Mutating a minibinder against a lipocalin-like protein

The target is a lipocalin-like domain-containing protein from Streptomyces alkaliterrae.

Target sequence: MSWAFDAFVKGRWTVESTTPGKSTLKGTVTVMADGGGNGGFTLVWAREGAPITWSGGYLLRGGHLRIDMHQAPTGMERLTGGEALTVPKEVEEGASLVLPWQPPGHRDTGDGQRLNVTYRNNVLHIVHTERNGSESVHVCTRAT

Starting minibinder: MLTFEELKKRLEEPLEKYGIELKSKGKFYYFKNKKTGQKAYFPKKLASEENIEEMKKLIKMLV

Backbone model:
């Protein structure tokens, strides 16, 4: 079974994010997709005290995914988004791929970040490897 | 597609109830919680009657 990218990402997801040695963050993301590779997202991370909200837009065109962060929490303003190349236009059950990932405008540095993405049994699993080798794991499942 | 004023009128009740503003920036509308300053963006192309309930859900995410 396969889905167009917009149809795949659209809707609500529960996200659990873990970096070794740190507490797991839980969040909910809502994606509104326009069917043409453009959309908006809002992610609210649950945490003690005040929730953290990320919100912005994405554009997928010609296999190039760009994510722009319009709202980031105080202290995380350096998170302005990112880019991935060779993103498949359709997502298949059992998909497994490795995407280069980097902040906007840093594609030509040669030492980009990496996303190892799998989708299987309704679980979207993303391992984000930073330039320094640090890894974080994001486990996403459909929410109602 | 609803205009800004039409959208504001359709969402008036939750916007007033939760202290949320509707704002426009480029190709996006966004809701802003007046107390916390937190924002939720969505494309203007999706500001339609069929998406009213989804937009109400976005408002509630900011509460």
């Amino acid at each position: 079974m396969s889905w167009a990218f917009d149809a795949f990402v659209k809707g609500r997801w529960t996200v659990e994010s873990t970096t070794p040695g740190k507490s797991t963050l839980k969040g909910t993301v809502t994606v509104m997709a326009d069917g043409g590779g453009n959309g908006g997202f809002t992610l609210v991370w649950a945490r003690e005290g005040a929730p953290i909200t990320w919100s912005g837009g994405y554009l997928l065109r010609g296999g190039h995914l760009r994510i722009d962060m319009h709202q980031a929490p105080t202290g995380m303003e350096r998170l302005t988004g990112g880019e991935a190349l060779t993103v498949p236009k359709e997502v298949e059950e059992g998909a497994s791929l490795v995407l280069p990932w980097q902040p906007p405008g840093h594609r030509d540095t040669g030492d980009g970040q990496r996303l190892n993405v799998t989708y299987r049994n309704n679980v979207l699993h993303i391992v984000h490897t930073e330039r320094n080798g640090s890894e974080s794991v994001h486990v996403c499942t459909r929410a109602t | 597609m609803l205009t800004f004023e039409e959208l504001k009128k359709r969402l008036e009740e939750p916007l007033e109830k939760y202290g949320i503003e509707l704002k426009s920036k480029g190709k996006f509308y966004y809701f802003k919680n007046k107390k916390t300053g937190q924002k939720a963006y969505f494309p203007k192309k999706l500001a339609s009657e069929e998406n009213i309930e989804e937009m109400k859900k976005l408002i509630k995410m900011l509460v």

All structures and outcomes here are computed predictions, not measurements.

Does the K45R variant bind more or less avidly than the starting design? About equally, by prediction. This mutation trades one positive side chain for another in a binder loop. Neither version settles into a reliable position on the target, so there are no contacts to compare. The starting design remains the baseline, the design to beat.

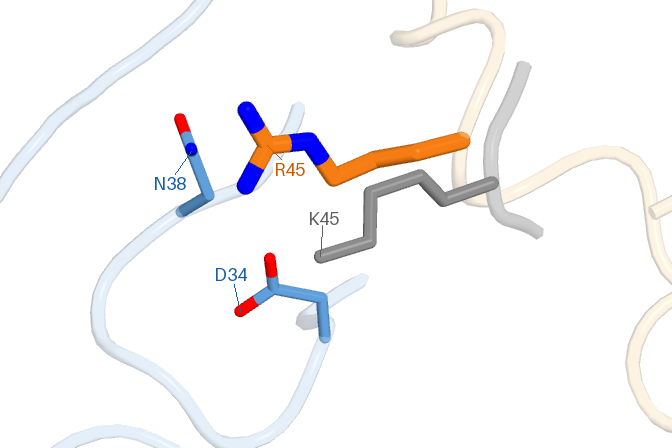
K45R near target Asp34 and Asn38, with the old side chain gray, the new one orange and target residues blue. Throughout, dashed lines are the polar contacts of just the one model drawn; a bond that most other predictions lack is treated as absent in the text.

How is binding affected by Y41E+L46E+E54Y? Negatively, in the prediction. The binder swaps an aromatic ring in its third strand and a loop leucine for acids, while an acid in its second helix becomes aromatic. With no dependable placement before or after, contacts cannot explain the decline. The mutations are dropped.

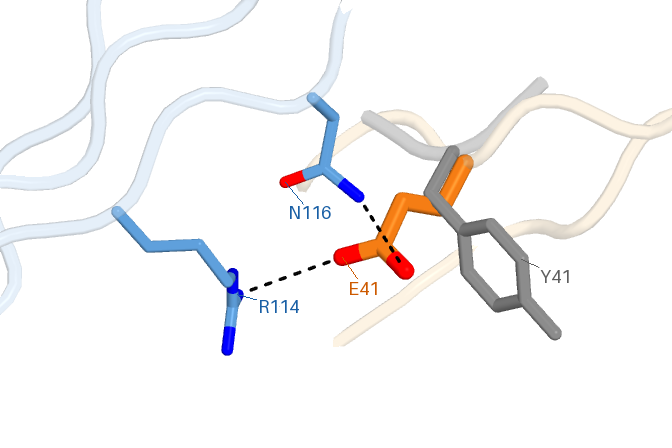
Y41E near target Arg114 and Asn116, with the old binder laid onto the new pose.

Would K8R+E50D+L58I be worth keeping? Yes, predicted binding improves greatly, and this becomes the baseline. The binder now has a well-defined place on the target. In its second helix, Asp50 makes a backbone hydrogen bond to target Lys10, and Ile58 rests on target Thr30 and Thr42, strand residues whose methyl groups suit a nonpolar partner. Arg8, in the binder's first helix, makes no lasting contact. Since the mutations arrive together, none can claim the gain alone.

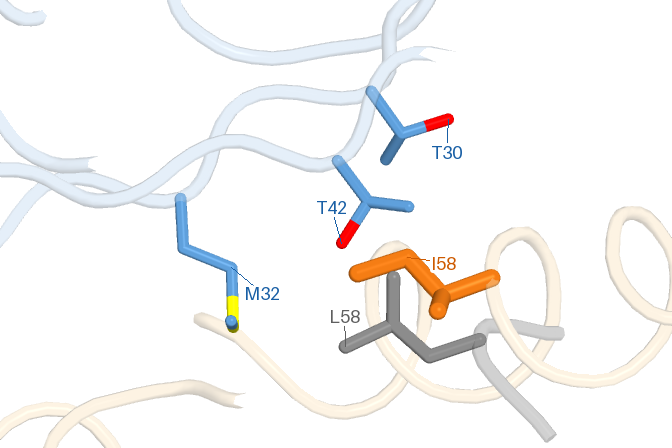
L58I beside target Thr30, Met32 and Thr42.

Suppose A40G+D50E+K57N were present: would this be a poorer binder? Yes, it is predicted to be far poorer, so the baseline stays. Beforehand, binder Ala40 lies against target Thr42, Asp50 bonds to target Lys10, and Lys57 leans on target Arg12. Afterward, the binder cannot be placed reliably. Glycine may loosen the third strand, or restoring the longer glutamate may undo part of the previous gain, but this round cannot separate the effects.

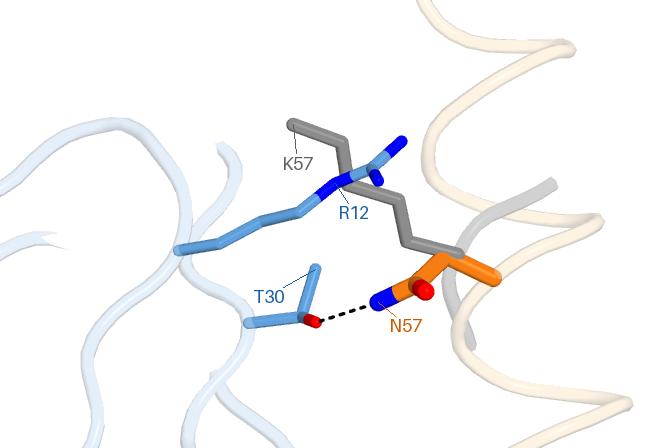
K57N beside target Arg12 and Thr30.

F28M+Q38L+M61E: keep or toss? Either, as modelled binding hardly changes, and the baseline is retained. Met28, in the binder's second strand, touches target His70 just as phenylalanine does. Binder Leu38 rests on target Pro51 but gives up glutamine's hydrogen bonds to that residue's backbone and to target Thr53.

In the binder's second helix, Met61 covers target Thr28, Thr42 and Val44. Glu61 keeps only Thr28, adding a hydrogen bond to it and a salt bridge to target Arg12. Binder Tyr41 also picks up contact with target His70. These gains and losses may roughly cancel.

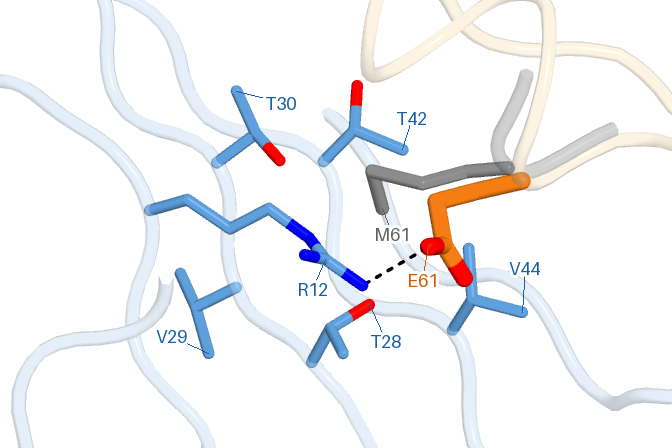
M61E among target Arg12, Thr28, Val29, Thr30, Thr42 and Val44.

Does the K39R+N51S+L62I variant lose affinity? Yes, predicted affinity falls sharply, and the variant is set aside. No convincing binding arrangement remains. In the baseline, binder Lys39 only grazes target Thr53 and Ser55, and Leu62 only brushes that threonine. Binder Asn51 does more, pressing on target Met32 and hydrogen bonding to the backbone of target Ala33. Serine may be too short for that job, though it is not tested alone.

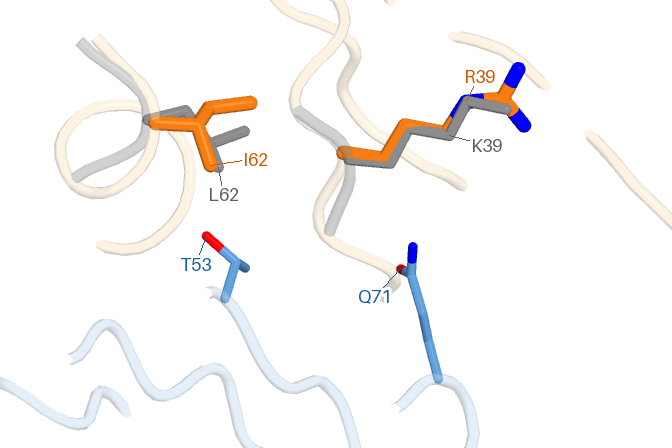
K39R and L62I near target Thr53 and Gln71, with the variant laid onto the earlier pose.

Does K57E make the binder hold on more or less avidly? Much more avidly, by prediction, and it joins the baseline. Lys57, in the binder's second helix, puts a positive side chain against the positive target Arg12. Glu57 keeps that contact, forms a salt bridge with the arginine and also touches target Thr30. Nearby, binder Glu54 gains a salt bridge to target Lys10. Turning repulsion into attraction is the likely reason for the improvement.

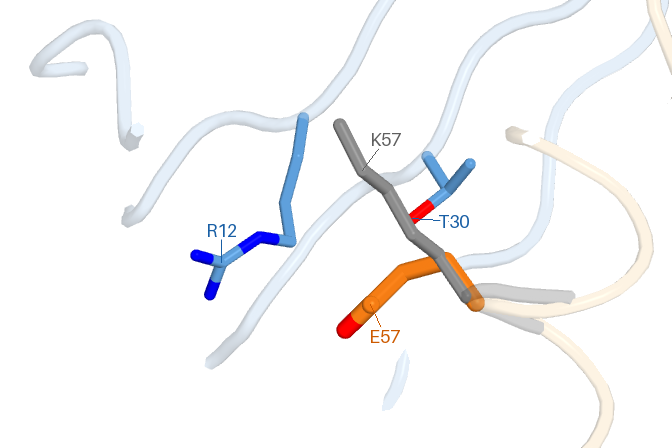
K57E beside target Arg12 and Thr30.

What does E54R do to binding? It does severe harm in the prediction, and is rejected. Binder Glu54 nestles against target Lys10, Gly11, Thr30 and Met32, pairing its charge with the lysine. With arginine there, the binder has no trustworthy placement. A bulkier, positive side chain probably both crowds this spot and repels the lysine.

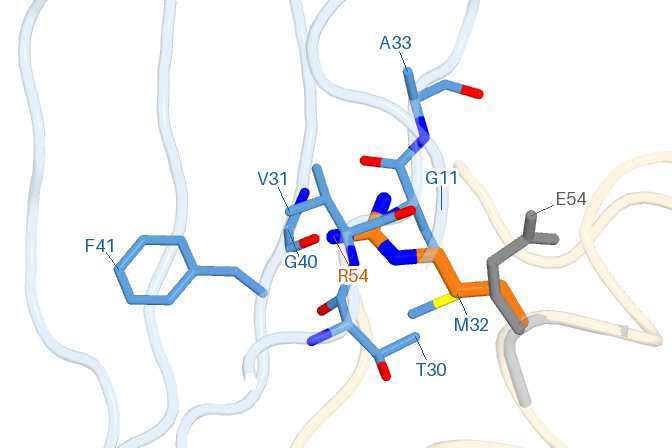
E54R laid onto the earlier pose, near target residues including Gly11, Thr30 and Met32.

If Q38L+L46D+I58V were adopted, would it earn its place? No, computed binding declines steeply. The defined interface is lost. In the baseline, binder Gln38 bonds to the backbone of target Pro51, Leu46 lies over target Ala33, Asp34 and Gly39, and Ile58 covers target Thr30 and Thr42. An aspartate at 46 could repel target Asp34, while the smaller valine could leave a gap. Q38L is tolerated in an earlier combination, which makes the other two likelier suspects.

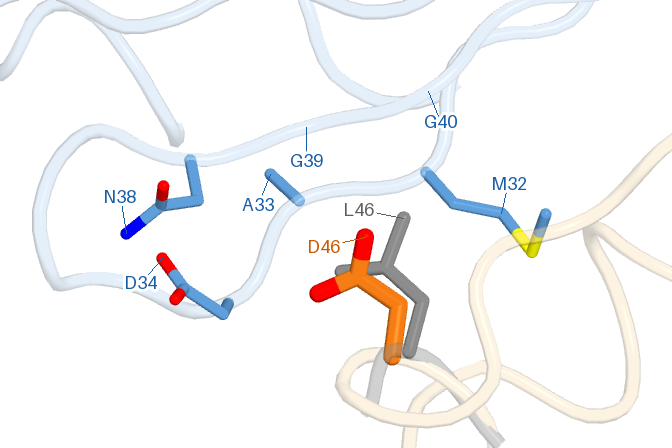
L46D laid onto the earlier pose, near target residues including Ala33, Asp34 and Gly39.

Suppose the binder carried Y41L+L46K+E54Y: would it bind more poorly? Yes, far more poorly by prediction, and the baseline stands. Binder Tyr41 normally makes a backbone hydrogen bond to target Ser55 and lies against target His70 and Gln71. This variant, which finds no clear resting place, removes that ring, puts a charge at the loop's leucine contact, and takes away the acid paired with target Lys10. Any of these could contribute.

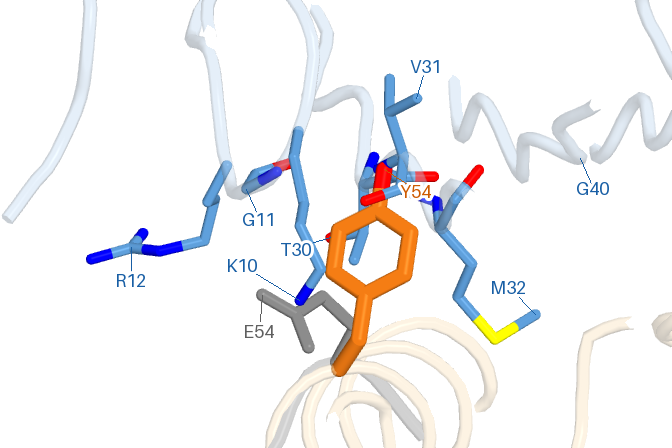
E54Y laid onto the earlier pose, near target residues including Lys10, Thr30 and Met32.

F28L+Y41F+E54K: keep or toss? Toss, because modelled binding becomes much worse. The baseline's Phe28 and Tyr41 both touch target His70, but the variant's position is too uncertain to say what their replacements do. E54K is the leading suspect, since it reverses the charge facing target Lys10, as the damaging E54R does on its own.

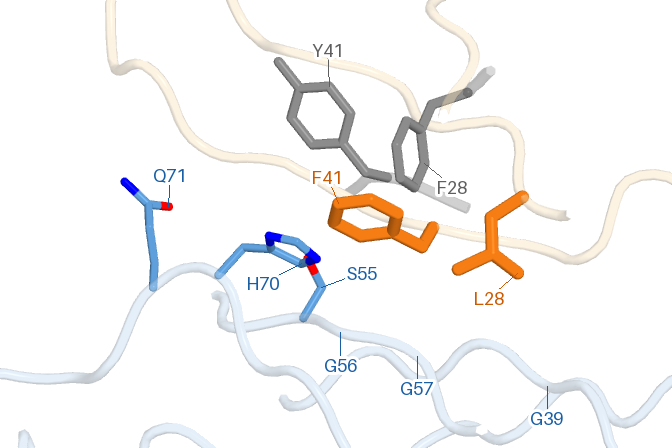
Y41F and F28L near target residues including Ser55, His70 and Gln71.

Does F28H+Y41L+N51R cost affinity? Yes, a great deal of predicted affinity is lost, so none of it carries forward. The binder again lacks a credible placement. Both of its rings against target His70 are replaced, and a long arginine may not fit where binder Asn51 meets target Met32 and Ala33. The blame cannot be assigned to one mutation.

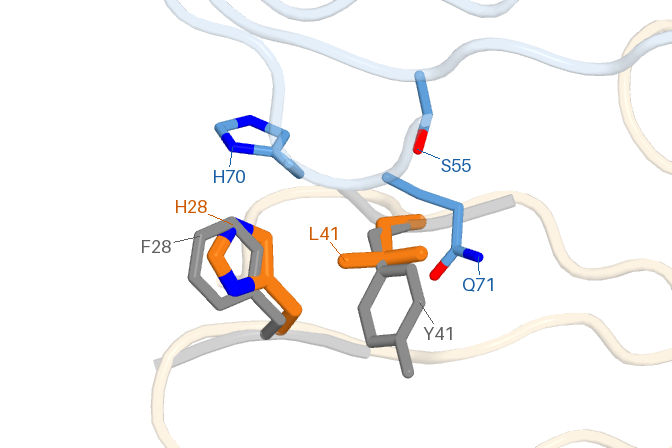
Y41L and F28H near target Ser55, His70 and Gln71, with the variant laid onto the earlier pose.

Is Y41L+K45Q+L62V a more or less avid binder than the baseline? Far less avid, according to the prediction, and it is discarded. In the baseline, binder Lys45 touches and hydrogen bonds to target Asn38, while Leu62 only skims target Thr53. The variant has no settled interface. Every combination containing Y41L has fared badly, suggesting that a ring matters beside target His70 and Gln71, although other mutations always accompany it.

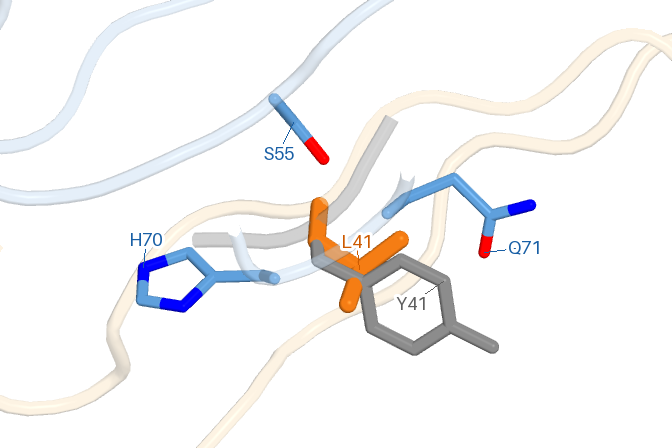
Y41L laid onto the earlier pose, beside target Ser55, His70 and Gln71.

How is binding affected by Q38E? It hardly is, in the prediction, so glutamine stays. Gln38, in the binder's third strand, hydrogen bonds to the backbone of target Pro51, whereas Glu38 bonds to target Thr53. One polar contact seems to stand in for the other.

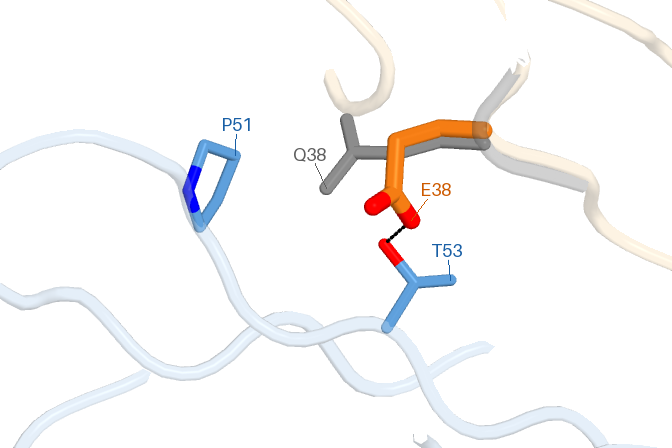
Q38E beside target Pro51 and Thr53.

Would M61Q be worth adopting? No, predicted binding declines, and methionine stays. Binder Met61 spreads across target Thr28, Val29, Thr30, Thr42 and Val44, while Gln61 reaches only Thr28. Binder Ala40 also loses target Thr42, although Leu46 gains target Met32. A flexible, nonpolar side chain appears to suit this methyl-rich surface better than an amide. The earlier Glu61 also sheds packing, but its salt bridge or its companion mutations may compensate.

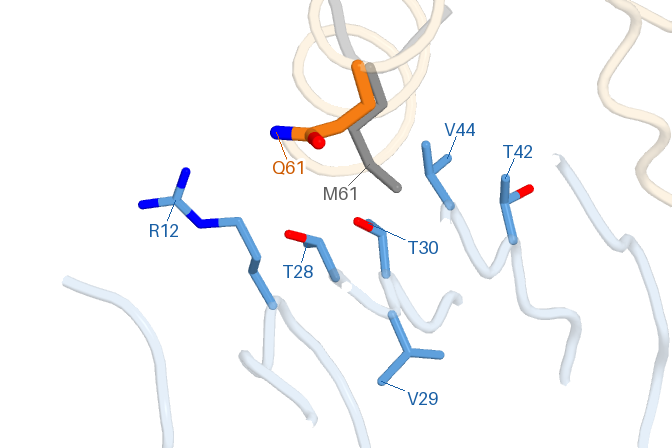
M61Q among target Arg12, Thr28, Val29, Thr30, Thr42 and Val44.

Suppose F28D were present: would the binder be poorer for it? No, it is expected to be about as good, and the baseline is unchanged. Binder Phe28 rests on target His70, whereas Asp28 has no consistent partner. That so drastic a swap matters so little suggests this contact is dispensable.

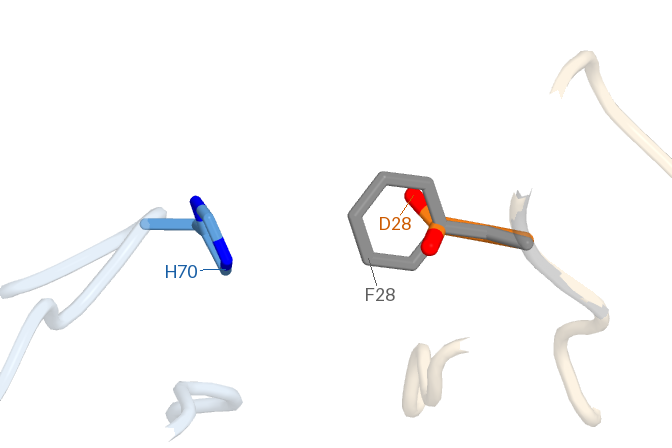
F28D beside target His70.

Y41H+P43N+K45R: keep or toss? Keep, since predicted binding improves, making this the baseline. Binder His41 preserves the backbone bond to target Ser55 and the contact with target His70, and hydrogen bonds to target Gln71 where tyrosine only rests against it. Binder Pro43 scarcely reaches target His70, and Asn43 makes no steady contact. Binder Arg45 engages target Asn38 as lysine does, and binder Gln38 adds a hydrogen bond to target Thr53. Histidine's polar ring is a plausible source of the gain, but no round isolates it.

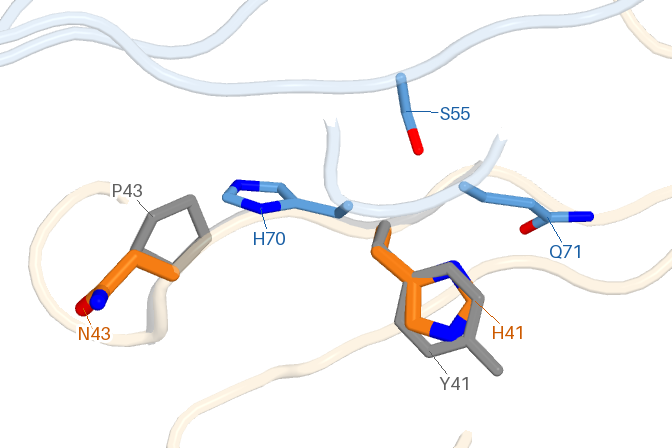
Y41H and P43N beside target Ser55, His70 and Gln71.

The best design overall carries K8R+Y41H+P43N+K45R+E50D+K57E+L58I. It has a confidently modelled interface and is predicted to bind far better than the starting design.

Final sequence: MLTFEELRKRLEEPLEKYGIELKSKGKFYYFKNKKTGQKAHFNKRLASEDNIEEMKEIIKMLV

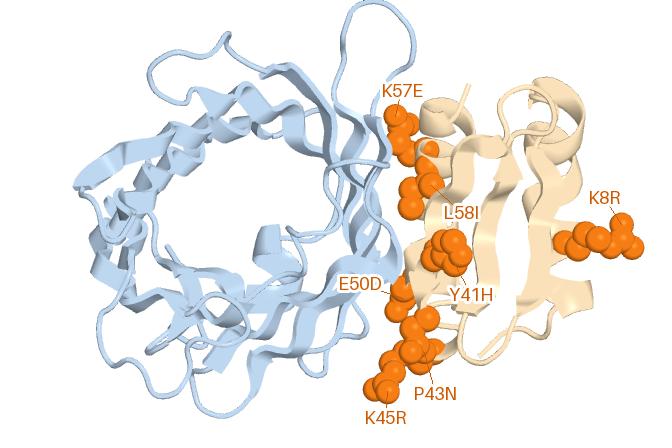
The final complex, with the target pale blue, the binder pale orange and side chains that differ from the start as orange spheres.

Against this target, the predictions most clearly favor glutamates at binder positions 54 and 57, facing target Lys10 and Arg12, and methionine at 61, spread over the target's threonine- and valine-rich strands. Single mutations support each choice. Binder Ile58 and Ala40 add nonpolar contact on the same strands, while binder Phe42, Leu46 and Met55 gather around target Met32.

With less certainty, because the evidence comes from combinations, they favor a ring at binder position 41 that can hydrogen bond to target Gln71, asparagine at 51 for the backbone of target Ala33, and lysine or arginine at 45 for target Asn38. Binder positions 28 and 38 are more forgiving. The clearest things to avoid are positive charge at 54 or 57 and glutamine in place of methionine at 61. More tentatively, the predictions also disfavor leucine at 41 and a charge of either sign at 46.